Mutating an antibody Fv against a DUF2771 domain-containing protein

An exposed stretch of beta strands and loops poses a mixed chemical problem. It presents hydrocarbon side chains right beside amides, charged groups and bare backbone, and a binder has to cover the greasy parts while replacing the hydrogen bonds that the polar parts made with water. The site here was of that kind, on a DUF2771 domain-containing protein from Actinomycetota, and the binder was an antibody Fv. All structures and effects were obtained by computation, and none was measured in an experiment.

Target sequence: MTPRRRLLAAAAATSAAAALLTGCEKPAPIVTVVSGGSSVYTEAAAFCFDEGQTLESGGCAQRATALTELPVRPGERIGIDVDGELADRGWQLVISDPADPQRTQASDTITDHYFPFTAPGIAPGGQLLLTVRTVNAESAPTGEWQFALVADS

Starting Fv: VH: QVQLVQSGAEVKKPGSSVKVSCKASGGTFSSYAFSWVRQAPGQGLEWMGGIYVLLGAANYAQKFQGRVTITADESTSTAYMELSSLRSEDTAVYYCARREQVYSGGYPSNLSALVIWGQGTTVTVSS VL: QSALTQPASVSASPGQSITISCTGTSSDIGRYNYVSWYQQHPGKAPKLLIFDVKPQASGVSHRFSGSKSGNTASLTISGLQAEDEADYYCASKAGFNLLVFGTGTKVTVL

Structure prediction before any mutation:
């Protein structure tokens, strides 16, 4: 076999293995966060494709994702951009402090596809987790996207 | 238990400003949303605005937009409402209230219900 | 953001049931399942009775029940008692970090 045919077979096997690792589901929508002139995006850490599912009930797609960092300054305006499907479901902003589990706050359900807010204060060398969480009509979670907000050095 | 203790009564002249404080005890202050609600004599409750403390997100009823500022100070566990350009119609009792927080799927959620109320602060605007 | 509409007053005799309506729009009551009800006695701060349309707040009698249909929420007080004489307010989510109160209903126990 030529090296080219092995590479094509390896690529096909890699594609099949990737599909199996993801549970053979289509990709969940991405979430984009904008701050100043920068933007970052991430894939879902968890997402329920079927209307009757919640993260609590199980059966939803879950993926190990790298935590995307977003540097922010105190008082900086941050924008969250979600597509129409997520806006139609409804979603929440959750800010949490990994160093203090008691410092966690979730917003109301948001139904806009773009939502601006003011960056929370972050101690030098610290971080906060920003989670976008989709919900159903009962406010039960149906998907999660996570970013690290870090102090701009 | 959680308590909200508001600053004392104020008498103000038209055109001045008032800043009412609301000190929270118990629980984690930064994790809650707070609302300000006023009630003029013989009148109903009127939502003025609110703040998500940790998110730093404030919003205001359209009627008060441009005259009201709602802030919070995590270090003192105190929420504030400042109303400027006072008129005689602003004579009212001003309440702070904390929105209910529940957990769904292990995640905190702030509901729209106002569970814990301060004692109220009477502001009288007269010349 | 218009106030939610409530009847100005409702009267009934002890032991009877009353229902207080709270009518909004498709942008508040009709859109969200976040309706709450408050009782206020003269000179006192409001007290939460019902949240999220139906659940009672802690320590609230099962005589108080909530419901909604379309753009209208309802509070029912069964077995009316003298201490139920008070003002009653509904409130609804009307958007992100945005609440709107009803006009209020004075309940008189005859």
């Amino acid at each position: 076999m030529t090296p080219r045919r092995r590479l094509l077979a390896a690529a096909a096997a890699t594609s099949a293995a990737a599909a199996l690792l993801t549970g053979c589901e289509k990709p969940a929508p991405i979430v984009t966060v904008v701050s100043g002139g920068s933007s970052v995006y991430t894939e879902a850490a968890a997402f329920c494709f079927d209307e009757g599912q919640t993260l609590e009930s199980g059966g939803c797609a879950q993926r190990a994702t790298a935590l995307t960092e977003l540097p922010v300054r105190p008082g900086e305006r941050i924008g969250i951009d979600v597509d129409g499907e997520l806006a139609d479901r409804g979603w929440q902003l959750v800010i949490s402090d990994p160093a203090d589990p008691q410092r966690t706050q979730a917003s109301d359900t948001i139904t806009d596809h773009y939502f601006p807010f003011t960056a929370p204060g972050i101690a030098p060398g610290g971080q906060l987790l920003l989670t976008v969480r989709t919900v159903n009509a009962e406010s039960a979670p149906t998907g999660e996207w996570q970013f690290a907000l870090v102090a701009d050095s | 238990q959680v308590q909200l203790v508001q600053s004392g009564a104020e008498v103000k002249k038209p055109g001045s400003s008032v800043k009412v404080s609301c000190k929270a005890s118990g629980g984690t202050f930064s994790s809650y949303a707070f609302s300000w609600v006023r009630q003029a004599p013989g009148q109903g409750l009127e939502w003025m605005g609110g703040i998500y403390v940790l998110l730093g997100a404030a919003n205001y009823a359209q009627k008060f937009q441009g005259r009201v500022t709602i802030t919070a100070d995590e270090s003192t566990s105190t929420a504030y409402m400042e109303l400027s350009s006072l008129r005689s119609e602003d004579t009212a009792v001003y309440y702070c209230a904390r929105r209910e927080q529940v957990y769904s799927g292990g995640y905190p959620s702030n509901l729209s219900a106002l569970v814990i109320w301060g004692q109220g602060t009477t502001v009288t605007v007269s010349s | 953001q218009s106030a939610l509409t409530q009847p100005a007053s409702v009267s009934a005799s002890p032991g009877q049931s009353i229902t207080i309506s709270c009518t909004g729009t498709s942008s508040d009551i009709g859109r969200y399942n976040y309706v709450s009800w408050y009782q206020q006695h003269p000179g006192k701060a409001p007290k939460l009775l019902i949240f999220d349309v139906k659940p009672q707040a802690s320590g609230v009698s099962h005589r108080f029940s909530g419901s909604k249909s379309g753009n209208t929420a309802s509070l029912t007080i069964s077995g009316l008692q003298a201490e139920d004489e008070a003002d009653y307010y509904c409130a609804s989510k009307a958007g992100f970090n945005l609440l709107v109160f009803g006009t209020g209903t004075k309940v008189t126990v005859l």

Numbering runs sequentially along each chain and follows no antibody scheme. Antibody residues are marked VH or VL, and each mutant was made from the current lead and compared with it.

In the starting model, CDR-H2 lay against the strands bearing target Leu93, Ile95 and Gln105, with CDR-H1 near target Gln102 and Arg103. CDR-H3 and CDR-L3 both met the loop around target Asp108.

The first mutant changed VH tyrosine 52 to histidine, in CDR-H2, and computed binding stayed about level. The tyrosine had rested on target Gln105 and Ser107 and hydrogen bonded to both the side chain and backbone of Asp108. The shorter histidine kept only the Gln105 packing, and VL Lys93 lost its salt bridge to Asp108. New hydrogen bonds from VH Gln101 to the backbone of target Thr104 and Ala106 may have compensated. The starting design remained the current lead.

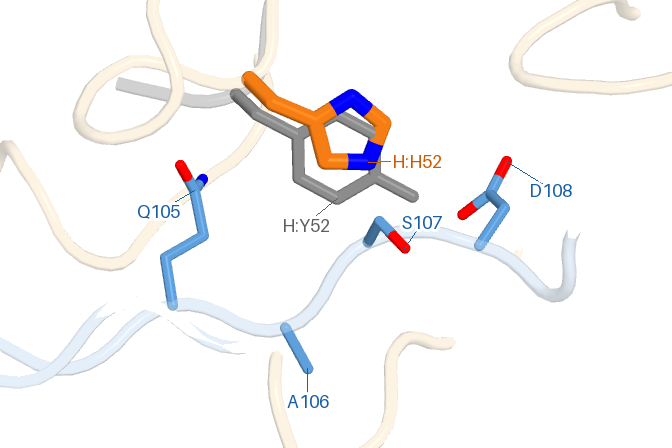
VH tyrosine 52 to histidine beside target Gln105, Ser107 and Asp108, with the old side chain gray, the new one orange and the target's residues blue. These views use one predicted model apiece and draw its polar contacts as dashes; the description keeps to bonds found in a majority of the models.

Changing VH leucine 54 to aspartate, in the same loop, gave a far poorer predicted binder. Leucine had packed against target Ile95, Arg103, Thr104 and Gln105. Aspartate kept the main-chain hydrogen bond to Gln105 and formed a salt bridge with Arg103, but the packing was gone, and the framework residue VH Glu74 lost its own bridge to that arginine. In effect the mutant swapped one ion pair for another and gave up nonpolar contact, which probably explains the drop.

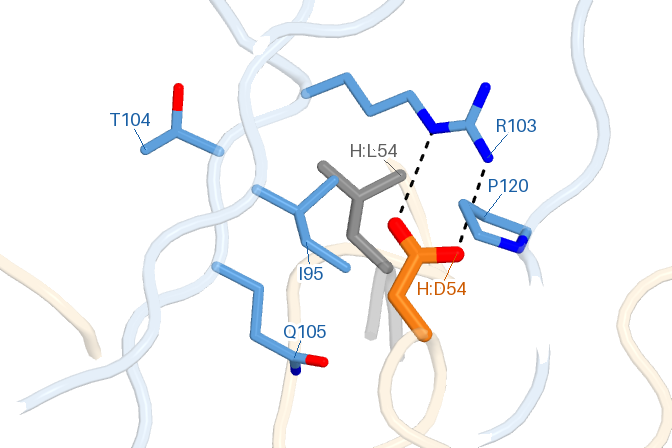
VH leucine 54 to aspartate, with target Ile95, Arg103, Thr104, Gln105 and Pro120.

VH serine 31 to aspartate, in CDR-H1, made no real difference to predicted affinity. The serine had hydrogen bonded to the backbone of target Gln102 and Thr104, whereas aspartate only grazed that segment. VH Gln101 again picked up backbone bonds to target Thr104 and Ala106, so the serine's bonds appeared replaceable.

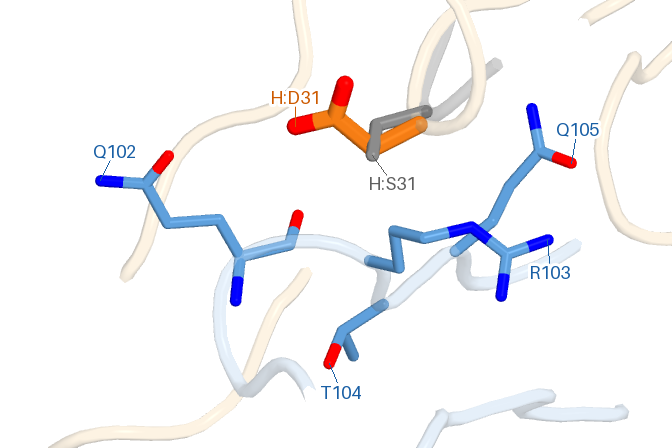
VH serine 31 to aspartate, next to target Gln102 through Gln105.

With VH leucine 55 to arginine, computed binding went down sharply. This CDR-H2 leucine had sat on target Leu93, Ile95, Gln105 and Ser107, with its main chain bonded to Gln105. The mutant could not be placed reliably on the target, so its contacts are unknown. A plausible reading is that a long, charged side chain was hard to accommodate on a largely nonpolar patch.

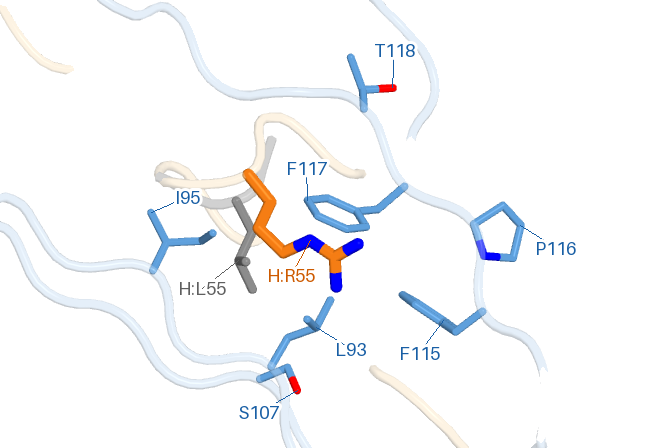
VH leucine 55 to arginine, with the mutant laid onto the earlier design's pose, among target Leu93, Ile95, Ser107 and Phe115 through Thr118.

In CDR-L1, VL tyrosine 34 to phenylalanine was computed to be neutral. Removing the hydroxyl removed a hydrogen bond to target Ser139, and the ring made no lasting contact of its own. That bond was probably worth little, as is common where water can substitute.

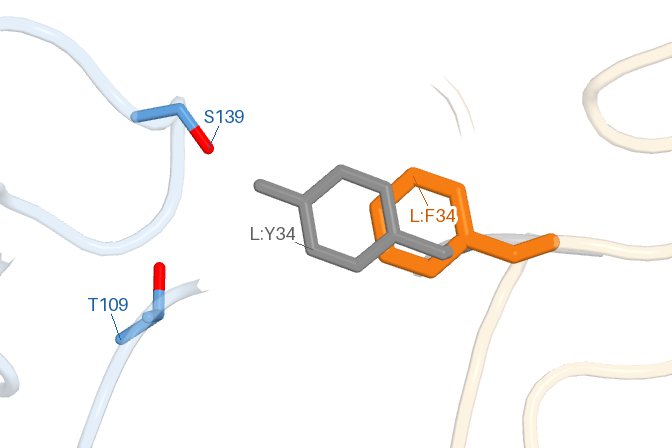
VL tyrosine 34 to phenylalanine, with target Thr109 and Ser139.

The mutant carrying VH serine 104 to aspartate, in CDR-H3, was about as good a predicted binder as the current lead. Serine had brushed target Arg133 and the stretch from Ser139 to Pro141. Aspartate hydrogen bonded to Arg133 through its main chain, but its carboxylate formed no salt bridge despite the nearby positive charge.

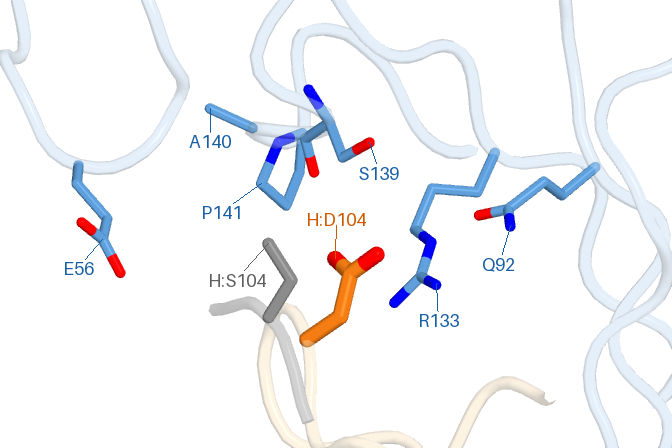
VH serine 104 to aspartate, with target Glu56, Gln92, Arg133 and Ser139 through Pro141.

VH serine 30 to asparagine, in CDR-H1, left expected affinity essentially unchanged. The larger side chain turned a glancing contact with target Arg103 into real packing, but VH Thr28 came off the same arginine. One neighbor seemed simply to have taken over from another, and the return of the VH Gln101 backbone bonds brought no net gain. The starting design was still the current lead.

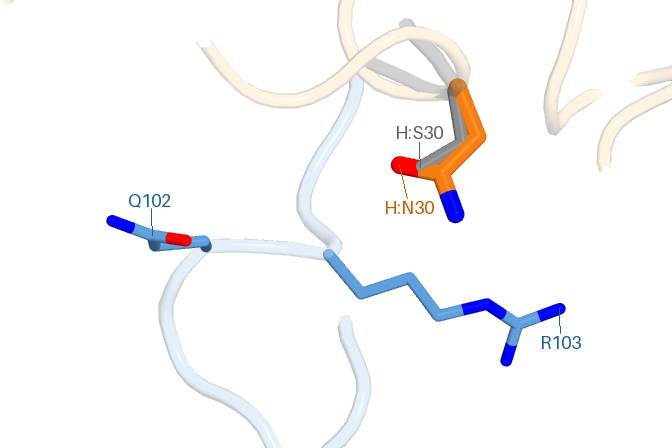
VH serine 30 to asparagine, beside target Gln102 and Arg103.

VH leucine 55 to isoleucine was computed to be favorable. Isoleucine retained leucine's packing on target Leu93, Ile95, Gln105 and Ser107, along with the main-chain bond to Gln105, and also reached Ala106 and Phe117. The two residues are isomers, so shape is the likely explanation: branching at the beta carbon appeared to fill this surface more completely. This mutant became the current lead.

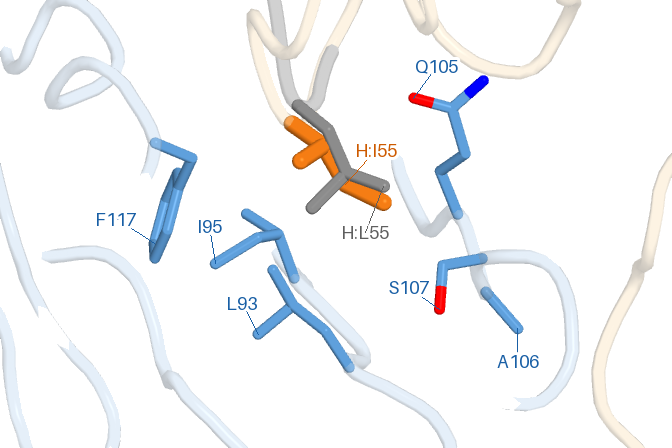
VH leucine 55 to isoleucine, with target Leu93, Ile95, Gln105 through Ser107, and Phe117.

On that background, VH serine 109 to valine, in CDR-H3, barely moved computed binding. Serine had only skimmed target Gln92 and Ala106, and valine found no stable contact. A few hydrogen bonds were traded elsewhere, but the added hydrocarbon apparently had nothing to cover.

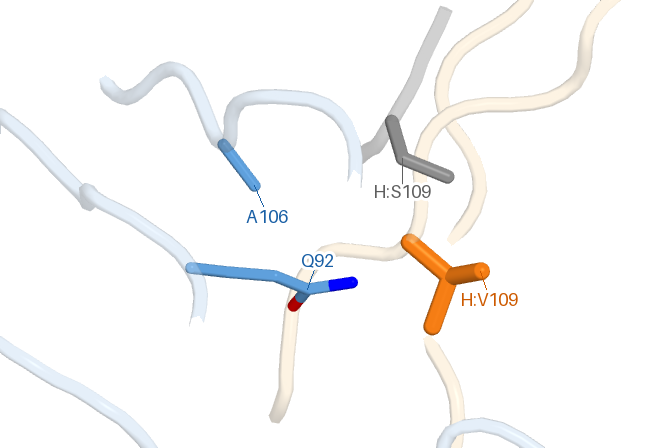
VH serine 109 to valine, near target Gln92 and Ala106.

VH isoleucine 55 to tyrosine was expected to reduce affinity by a wide margin. The ring still touched target Leu93, Ile95, Gln105 and Phe117, but packing on Ala106 and Ser107 disappeared, as did the main-chain bond to Gln105. The bulkier residue may have kept the loop from settling against the strand. Together with the arginine result, this suggested a position suited to a compact aliphatic side chain, and isoleucine stayed.

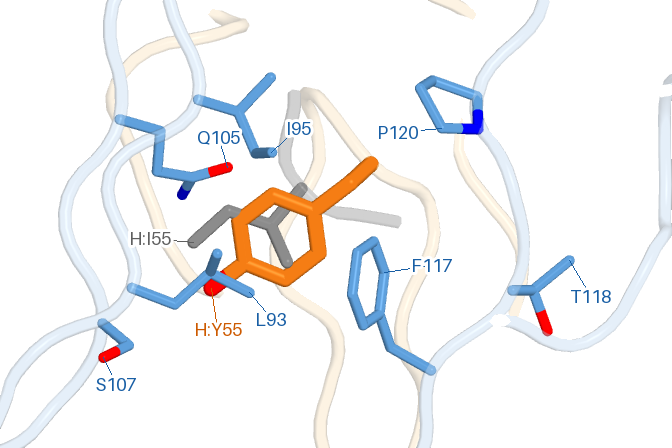
VH isoleucine 55 to tyrosine, with target Leu93, Ile95, Gln105, Ser107, Phe117, Thr118 and Pro120.

Predicted affinity held steady with VH glycine 105 to glutamine, in CDR-H3. Glycine had made no consistent contact, and glutamine came only loosely against target Thr54, Glu56 and Ala140. There seemed to be room for a side chain here, though no firm partner for the amide.

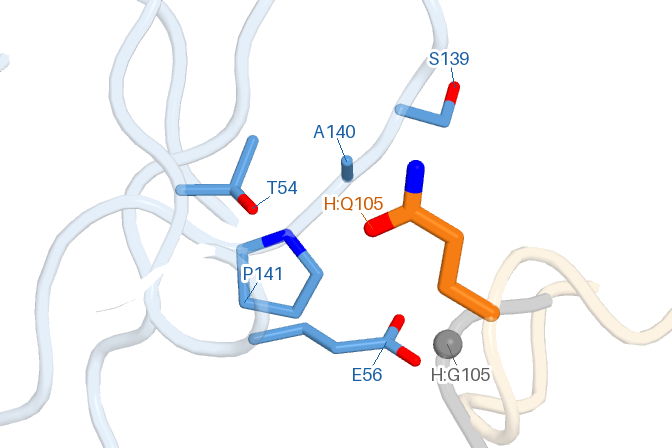
VH glycine 105 to glutamine, with target Thr54, Glu56 and Ser139 through Pro141.

VH proline 108 to asparagine, also in CDR-H3, was neither a better nor a poorer predicted binder. Proline had packed on target Thr104, while asparagine hydrogen bonded to Thr104 and to the backbone of Gln102 and Ala106. Meanwhile VH Ser31 lost its bonds to the Gln102 and Thr104 backbone. New polar contacts must pay for shedding water, and these partly replaced existing ones, which may be why they added nothing.

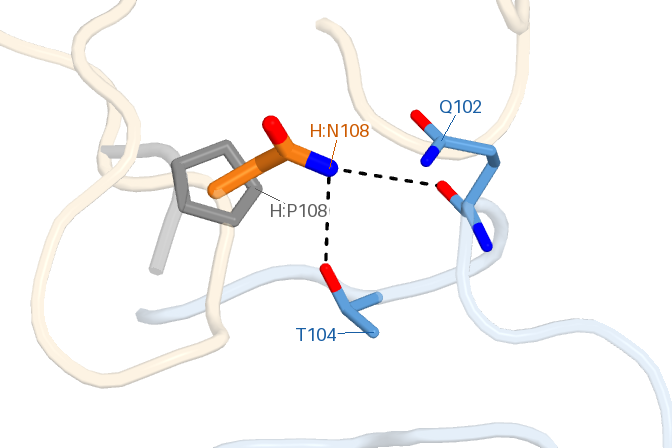
VH proline 108 to asparagine, beside target Gln102 and Thr104.

Computed binding went up with VH asparagine 110 to glutamate, in CDR-H3. In the current lead the asparagine had made only slight contact with target Gln105, Ala106 and Asp108. Glutamate hydrogen bonded to target Thr109, but it also brought a like charge close to Asp108, and VH Arg99 lost its salt bridge to that aspartate. Farther away, VH Gln101 bonded to the backbone of target Ala106, VH Tyr107 bonded to target Glu56, and VH Ser31 exchanged its Gln102 and Thr104 bonds for one to Gln105. The Thr109 bond and this wider rearrangement may have outweighed the repulsion, though the contacts do not fully explain the gain. The mutant, carrying both VH Ile55 and VH Glu110, became the current lead.

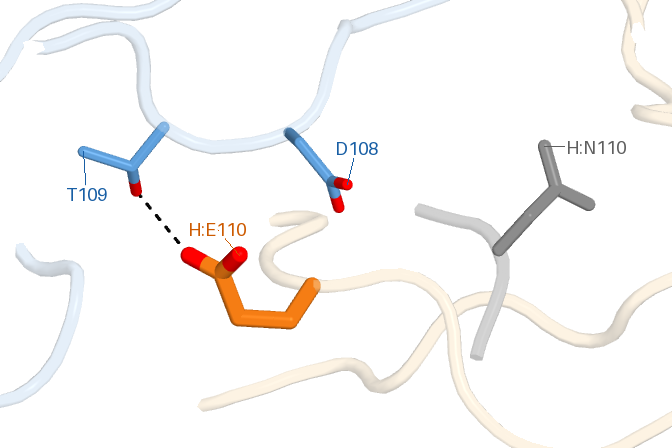
VH asparagine 110 to glutamate, with the old binder laid onto the new pose, beside target Asp108 and Thr109.

VL glycine 95 to phenylalanine, in CDR-L3, was computed to be unfavorable. Glycine had lain at the fringe of target Asp108, and phenylalanine merely grazed Asp112, so the contacts say little about the loss. Glycine permits backbone angles that other residues resist, and replacing it may have strained the loop that positions VL Phe96 and Asn97.

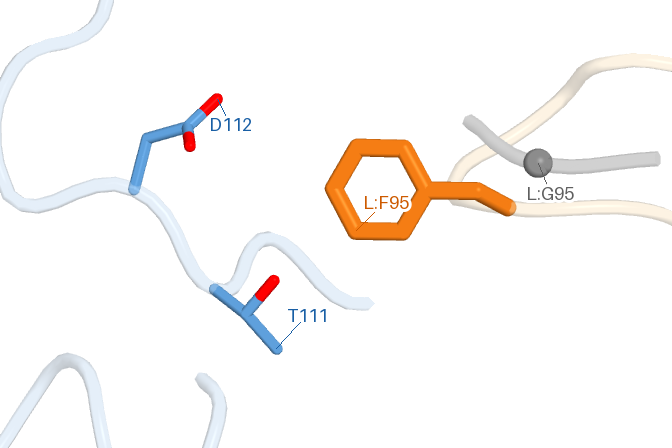
VL glycine 95 to phenylalanine, near target Thr111 and Asp112.

VH glycine 105 to tyrosine had no appreciable effect on expected affinity. Where glycine had made no firm contact, the ring packed on target Glu138 and Ala140. However, VH Ser104 lost a hydrogen bond to the Glu138 backbone and VH Tyr107 lost its bond to target Glu56, so gains and losses may have canceled. The current lead kept its glycine.

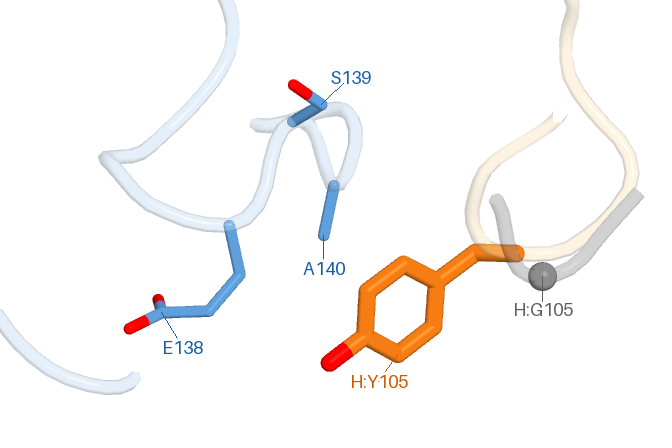
VH glycine 105 to tyrosine, with target Glu138, Ser139 and Ala140.

The best design overall therefore combined VH leucine 55 to isoleucine with VH asparagine 110 to glutamate. It was a far better predicted binder than the starting Fv, and its interface was modeled with confidence.

Final Fv: VH: QVQLVQSGAEVKKPGSSVKVSCKASGGTFSSYAFSWVRQAPGQGLEWMGGIYVLIGAANYAQKFQGRVTITADESTSTAYMELSSLRSEDTAVYYCARREQVYSGGYPSELSALVIWGQGTTVTVSS VL: QSALTQPASVSASPGQSITISCTGTSSDIGRYNYVSWYQQHPGKAPKLLIFDVKPQASGVSHRFSGSKSGNTASLTISGLQAEDEADYYCASKAGFNLLVFGTGTKVTVL

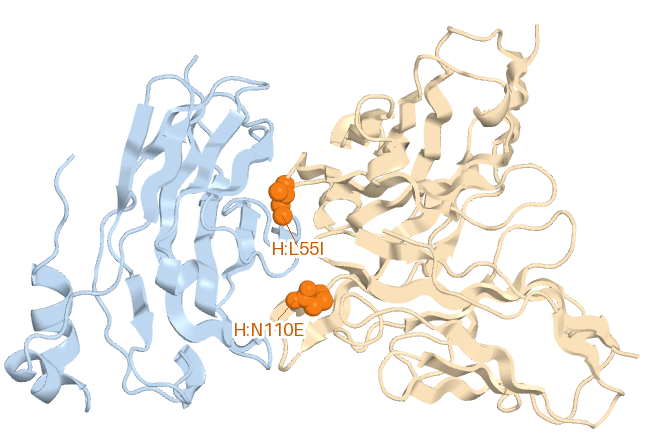
The whole final complex, with the target pale blue, the binder pale orange and the side chains that differ from the start as orange spheres.

For this target, the predictions favored aliphatic side chains in CDR-H2: leucine at VH 54, against target Ile95 and Arg103 through Gln105, and isoleucine at VH 55, reaching target Leu93, Ile95 and Phe117. Target Gln105 was a hydrogen-bonding hub for the main chain of CDR-H1 and CDR-H2. On the neighboring loop, glutamate was preferred to asparagine at VH 110, where it bonded to target Thr109. In the final model, target Asp108 was held by VH Tyr52, VH Leu111, VL Lys93 and VL Asn97, while VL Phe96 covered target Ile110 and Phe115, although of these only VH Tyr52 was mutated, and it tolerated histidine.

The predictions argued against aspartate at VH 54, arginine or tyrosine at VH 55, and phenylalanine in place of VL Gly95. The substitutions tried at VH 30, 31, 104, 105, 108 and 109 and at VL 34 were tolerated without benefit, so an extra contact at those positions was not in itself a sign of better computed binding.